Swapping side chains in a nanobody against PilZ

Our target is the pilus assembly protein PilZ from Gemmobacter: MLAAVPAVADPRITCRGPEGGHLGAGPACSSLTGLLAGRNVVVTLQLTRDEPQALAGRLIWQTTGGMVSGPIVEVTSADRPLDRRAGERLARGLVQVSDLP

Our binder starts as this nanobody, numbered sequentially rather than by an antibody scheme: DVQLVESGGGSVQAGGSLRLSCAASGKTSSIKYMGWFRQAPGKEREGVAAGNLDLRVRYYADSVKGRFTVSLDNAENTVYLQMNSLKPEDTALYYCAAFGGKRINFYNTRSADYWGQGTQVTVSS

Modelled complex:
Amino acid sequence: MLAAVPAVADPRITCRGPEGGHLGAGPACSSLTGLLAGRNVVVTLQLTRDEPQALAGRLIWQTTGGMVSGPIVEVTSADRPLDRRAGERLARGLVQVSDLP
Amino acid sequence: DVQLVESGGGSVQAGGSLRLSCAASGKTSSIKYMGWFRQAPGKEREGVAAGNLDLRVRYYADSVKGRFTVSLDNAENTVYLQMNSLKPEDTALYYCAAFGGKRINFYNTRSADYWGQGTQVTVSS
Repeated sequence: MLAAVPAVADPRITCRGPEGGHLGAGPACSSLTGLLAGRNVVVTLQLTRDEPQALAGRLIWQTTGGMVSGPIVEVTSADRPLDRRAGERLARGLVQVSDLP
Repeated sequence: DVQLVESGGGSVQAGGSLRLSCAASGKTSSIKYMGWFRQAPGKEREGVAAGNLDLRVRYYADSVKGRFTVSLDNAENTVYLQMNSLKPEDTALYYCAAFGGKRINFYNTRSADYWGQGTQVTVSS
């Protein structure tokens, strides 16, 4: 229970995106939560683009040396609006490219 | 069994542009991602930009976002790095890298399976 700290630390994840975005942060945030399960990290997922054909963002995480911003990941489509699978691709790419503890 | 050949490096003044190319040959069907790393004198080699082969997912270091663009020509197995608004701190040896594995780590060169020999980019103030 969160009132009683679990034996295995859970990640602390905050997700942000532009207001009025195409997909919102939800799909990426949900996927990120699953990917980081059981990891002791404090991470913000910050979307920087949320448009019908482009979804982009970065992770920002806490270290003993302060906050670190990771690489930008951008997911695009050529001919169709992005769907919730783009959020999953973004989250996987962010974990793949970010040097999380 | 994969060979990477870079070209397009050179010297420019700050604010200028360069376009790097990297052609892949050999067993290229094993490649999932291609991209670019750089190493300035006295510094660790770091990731700059990368993308999967259909360019649906692209990766950029925070220091180059908005200035650099990675692109691919799948028919030629060639990755490009368009570098705009160059700064003296972009001076480095730029390496093409290819990834057949599951991870890209801009801070750990072990994540890349294949490397080119590098092309020098020098940006004068």

Nothing here is measured in the lab; the structures and binding effects are all computational predictions.

We begin with two binder swaps, K102->S + N105->L, both in the CDR3 loop. K102 makes a backbone hydrogen bond to target Q96, and N105 just grazes target D99. The pair is predicted to weaken binding greatly. The mutant cannot be placed reliably on the target, and those modest contacts don't tell us which swap is responsible. We keep the starting design.

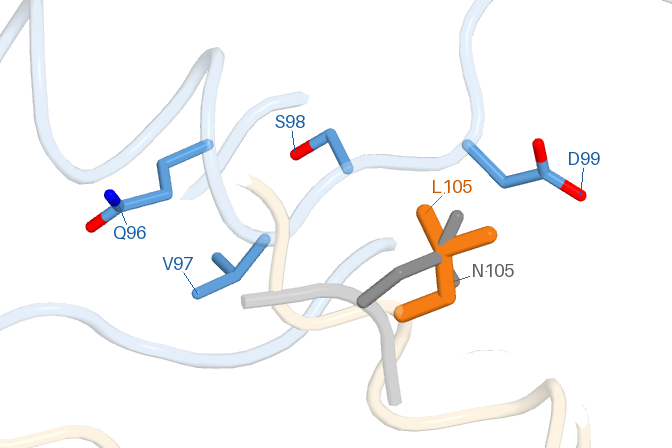
N105->L near target Q96, V97 and D99, with the old side chain gray, the new one orange and target residues blue. Each close-up shows one of several predicted models, with close polar atoms joined by dashes; only those that persist from model to model count as bonds in the text.

Next comes Y59->N + Y107->K. Binder Y59, in CDR2, lies against target V73, G93 and V97 and hydrogen-bonds to Q96, while Y107, in CDR3, brushes target P71 and D99. The predicted effect is strongly negative, and no dependable complex emerges. A small, polar asparagine probably cannot cover two valines as an aromatic ring does, though the lysine may contribute.

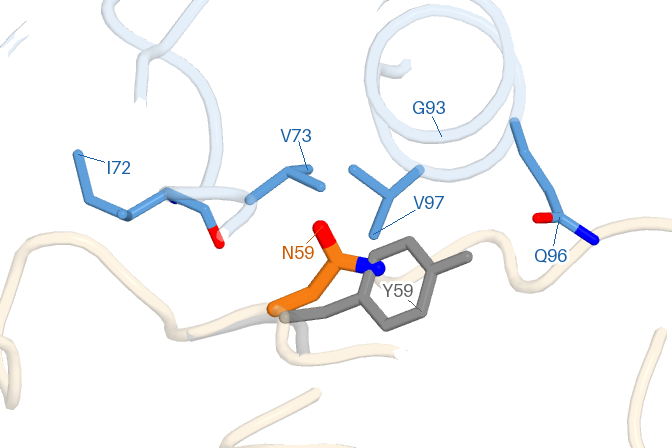
Y59->N overlaid on the earlier pose, beside target V73, G93, Q96 and V97.

Now take N105->E + F106->H, in CDR3. Binder N105 lightly touches target D99, and F106 rests on target P71 and V97. This mutant is a much poorer predicted binder, with no clear docking position. Histidine may be too polar for that greasy surface, and glutamate could repel the target's aspartate.

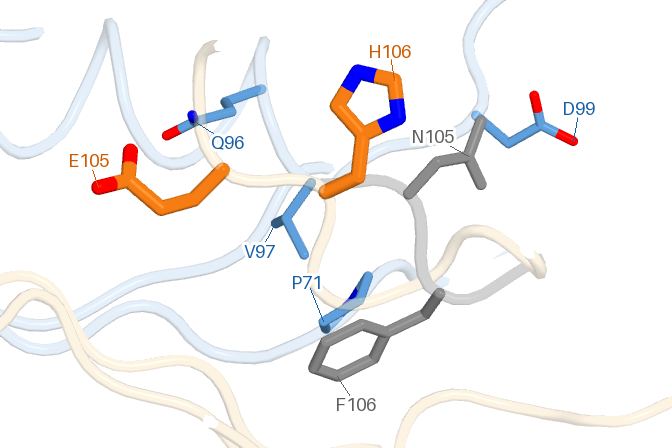
N105->E + F106->H overlaid on the earlier pose, with target P71, V97 and D99.

Consider R58->M + A112->V. The binder's R58, in CDR2, pairs backbone to backbone with target E74, while A112, in CDR3, has no lasting target contact. These swaps are predicted to improve binding, and the mutant becomes the current lead.

M58 keeps the backbone bond, which needs no particular side chain, and V112 makes no steady contact. The changes lie elsewhere. Binder N52 gains a hydrogen bond to target Q96, and binder L55 gains a backbone bond to target R89 and packing against R92. Backbone bonds from binder R56 to target T76 and from binder K102 to target Q96 disappear. CDR2 seems to settle differently, but we can't credit either swap alone.

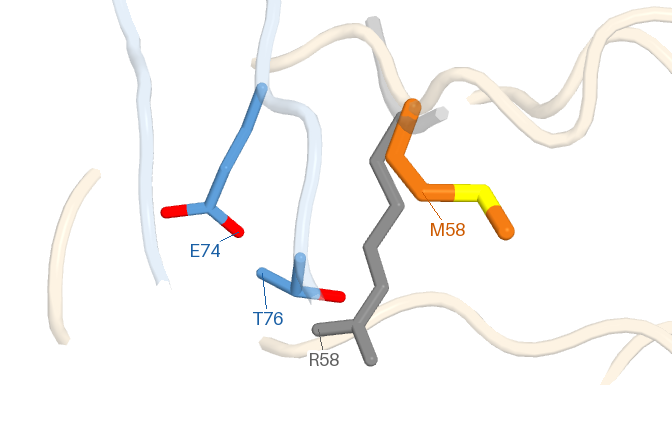
R58->M in the binder, beside target E74 and T76.

On this new background we try K102->R + N105->R. Here binder K102 only skims target Q96, and N105 has no regular partner. The pair is predicted to impair binding severely. Neither arginine holds on to the target, and with so little lost, the contacts don't explain the drop.

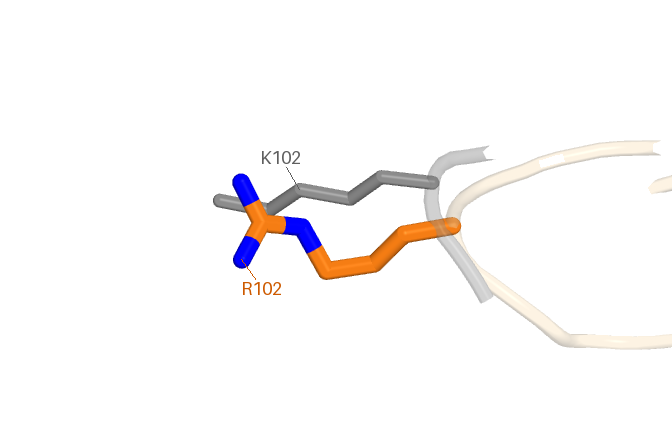
K102->R, with no target residue near enough to draw.

The next mutant is L55->W + I104->V. Binder L55 has its backbone bond to target R89 and leans on R92. In CDR3, I104 pairs with the backbone of target Q96 and presses against V97. The change is predicted to be highly deleterious, leaving the binding geometry uncertain. Both positions stay hydrophobic, so shape may be the issue: tryptophan could be too bulky, or valine too short.

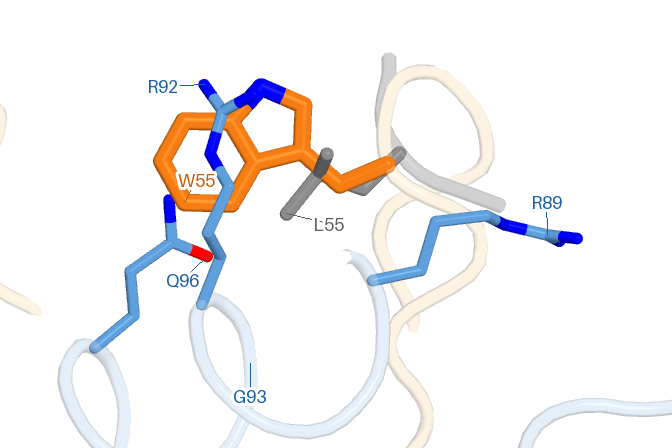
L55->W overlaid on the earlier pose, near target R89, R92, G93 and Q96.

What about G101->A + Y107->E, both in CDR3? G101 has no persistent target contact, while Y107 now hydrogen-bonds to the backbone of target S69 and sits against P71. The predicted effect is negative. Neither new residue engages the target steadily. Aromatic rings stack well on proline, so losing the tyrosine is a plausible cause, although alanine could also restrict the loop.

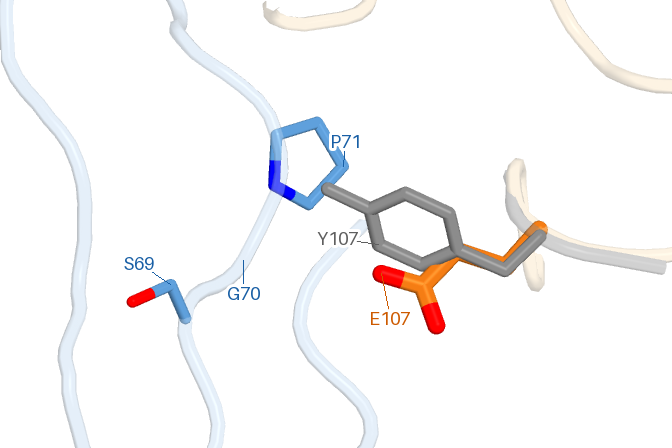
Y107->E beside target S69, G70 and P71.

We move to Y59->H + F106->L. Binder Y59 covers target V73, G93 and V97 and hydrogen-bonds to Q96, while binder F106 lies on target P71. These swaps are predicted to impair binding greatly, and we can't say where the mutant sits. The smaller, more polar histidine may cover the valines poorly, and leucine has no ring to lay on the proline; either could be responsible.

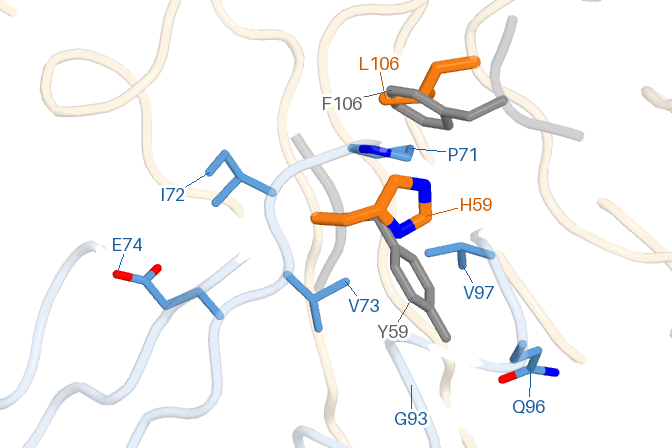
Y59->H + F106->L among target P71, V73, G93, Q96 and V97.

With N105->Q + Y107->P, we replace an asparagine that lacks a steady partner, along with the tyrosine that meets target S69 and P71. We get a poorer predicted binder than the current lead. Q105 only just reaches target D99, and P107 grazes target P71. Proline offers neither the broad ring nor the hydroxyl, which probably accounts for some of the loss.

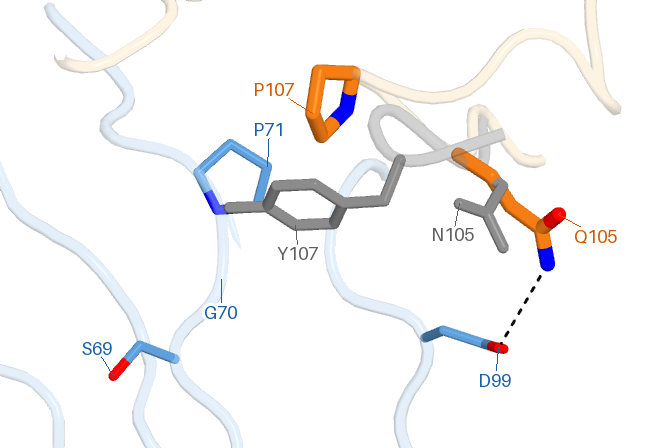
N105->Q + Y107->P with target S69, G70, P71 and D99.

Staying in CDR3, we make R103->T + I104->F. Binder R103 brushes target Q96, and I104 bonds to that residue's backbone while covering target V97. Binding is predicted to weaken sharply, and the mutant finds no convincing placement. Both a smaller and a larger replacement fare badly at binder position 104, suggesting a snug fit, though each comes with a second swap.

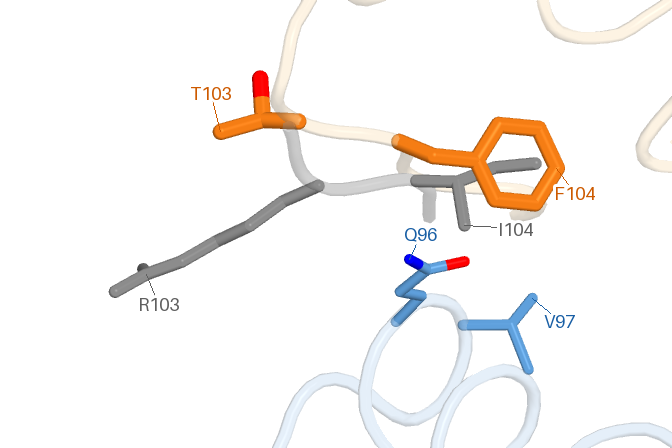
R103->T + I104->F next to target Q96 and V97.

Now we bring in CDR1, with Y33->E + Y59->W. Both binder tyrosines hydrogen-bond to target Q96, and Y59 also covers target V73, G93 and V97. The combination is predicted to be strongly deleterious. We have no trustworthy complex to inspect, but the larger ring may not fit, or the new charge may be poorly accommodated.

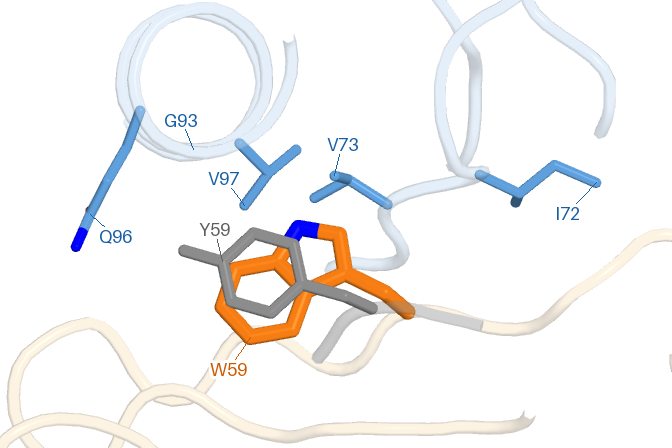
Y59->W among target V73, G93, Q96 and V97.

In L55->Q + Y59->Q, both swaps fall in CDR2, where L55 meets target R89 and R92 and Y59 spans the patch around target V73 and V97. The result is a far poorer predicted binder, with no well-defined position on PilZ. Glutamine can hydrogen-bond, but it probably cannot replace the nonpolar packing of these two side chains.

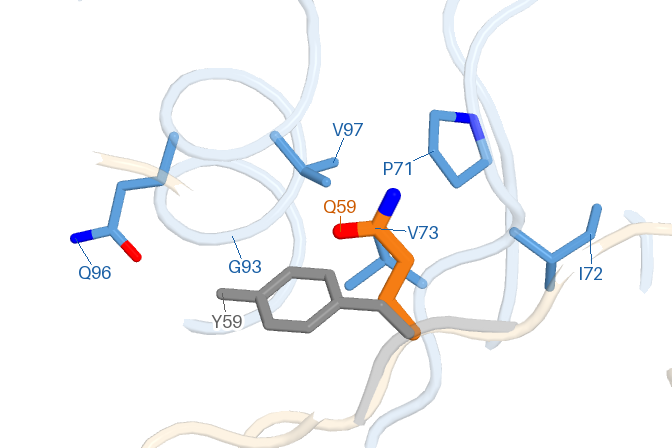
Y59->Q overlaid on the earlier pose, with target V73, G93, Q96 and V97.

Let's turn to Y33->H + K102->R. Binder Y33 hydrogen-bonds to target Q96, which K102 touches only lightly. This pair is predicted to strengthen binding greatly, so it joins the earlier two swaps in the current lead.

H33 merely brushes target Q96 and V97, and R102 skims target Q96. Elsewhere, binder N105 gains a hydrogen bond to target D99, and framework K65 gains a salt bridge to target E74 while approaching the like-charged target R49. Binder Y59 gives up its packing on target G93 and its bond to Q96, and binder Y60 stops packing against target E74. The benefit may therefore come from a shift across the interface. Notice that K102->R fares very differently alongside N105->R, so its partner swap matters.

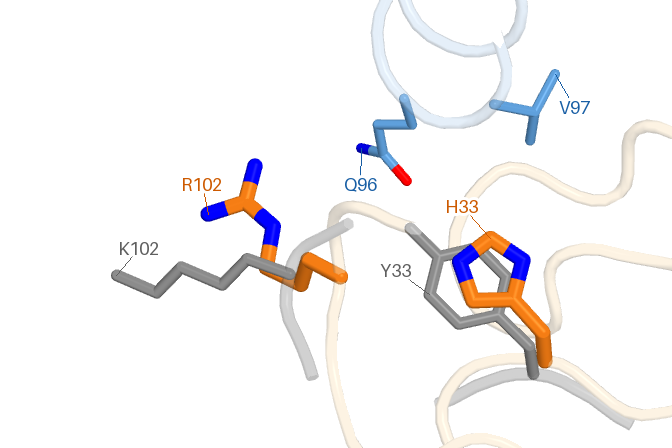
Y33->H + K102->R near target Q96 and V97.

From here we try N52->S + L55->F, in CDR2. N52 hydrogen-bonds to target Q96, and L55 still engages target R89 and R92. The predicted effect is large and negative. Neither replacement keeps a steady contact. Binder R56 loses its backbone bond to target R89, leaving their like charges close, and binder V57 leaves target V73 and V75, although binder Y59 regains target G93 and Q96. Serine may be too short and phenylalanine the wrong shape to keep this loop seated.

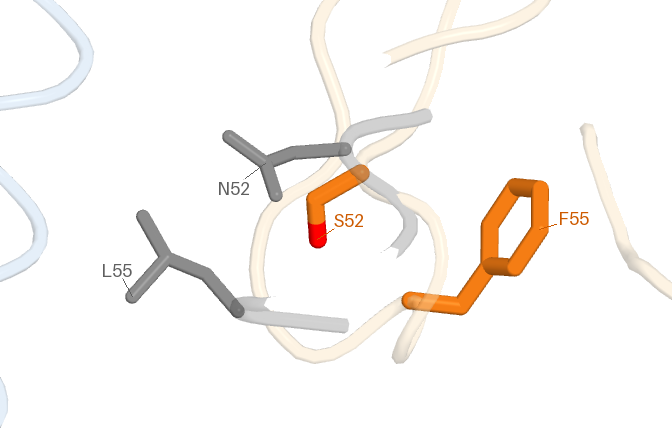
N52->S + L55->F with the old binder overlaid on the new pose and no target residue near enough to draw.

Next is R56->G + Y107->E. In the current lead, CDR2's R56 makes a backbone bond to target R89, while Y107 lies on target G70 and P71 and hydrogen-bonds to the G70 backbone. These swaps are predicted to impair binding. Only glancing contacts survive, from G56 to target R89 and from E107 to target P71. The missing ring is again a likely cause, and glycine may loosen CDR2.

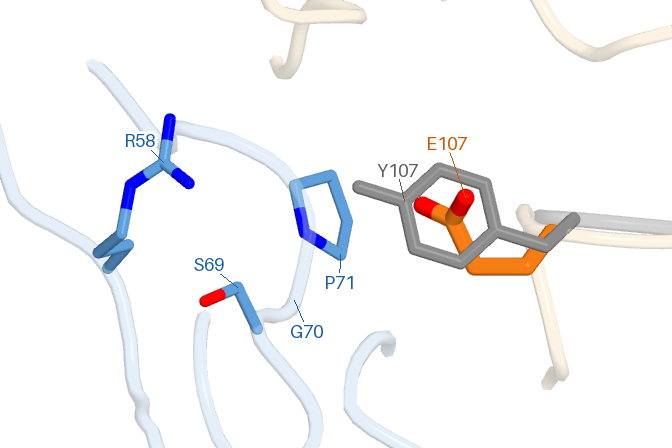
Y107->E with the target's R58, S69, G70 and P71.

Now consider Y59->R + F106->Y. Binder Y59 rests on target P71, V73 and V97, and F106 shares that proline. The mutant is predicted to weaken binding drastically, and its placement is unresolved. Putting a charge and an extra hydroxyl against a nonpolar patch is probably costly, though we can't separate the two.

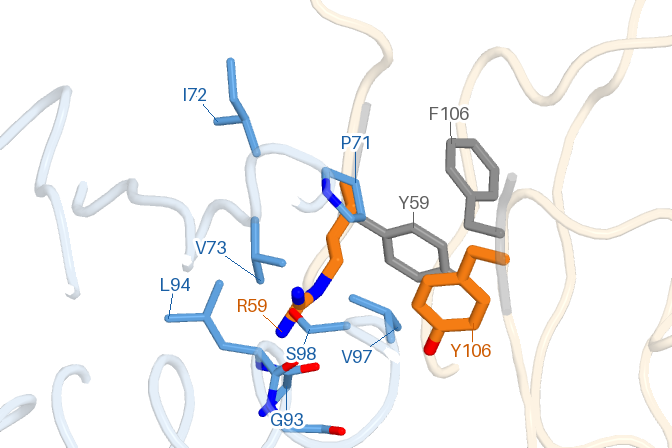
Y59->R + F106->Y overlaid on the earlier pose, around target P71, V73 and V97.

The best design overall carries Y33->H + R58->M + K102->R + A112->V. It has a confidently modelled interface and is a far better predicted binder than the start: DVQLVESGGGSVQAGGSLRLSCAASGKTSSIKHMGWFRQAPGKEREGVAAGNLDLRVMYYADSVKGRFTVSLDNAENTVYLQMNSLKPEDTALYYCAAFGGRRINFYNTRSVDYWGQGTQVTVSS

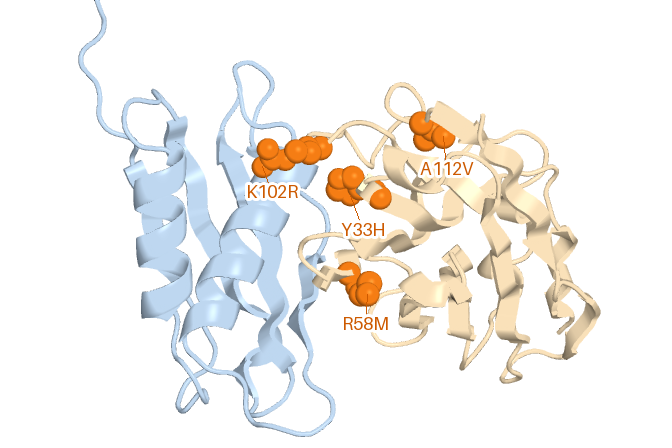
The whole final complex, with the target pale blue, the binder pale orange and side chains that differ from the start as orange spheres.

So what does this target want? The predictions favor a binder that pairs with the edge of a target strand, here through the backbones of M58 and Y60 against target E74 and I72. They favor nonpolar cover beside it: V57 on target V73 and V75, Y59 on target P71, V73 and V97, I104 on target V97, and the rings of F106 and Y107 on target P71. Binder Y59's packing looks more important than its hydrogen bond, which the best design does without.

Around that core, the favored design holds the target helix with N52, L55 and backbone bonds from R56 and I104. It offers a neutral N105 to target D99, and forms salt bridges from D62 to target R58 and from K65 to target E74.

The predictions argue against replacing binder Y59 or F106, resizing L55 or I104, or removing the ring of Y107. Because the swaps come in pairs, these remain inferences. The predicted gains come from changing side chains outside the nonpolar core while leaving its residues in place.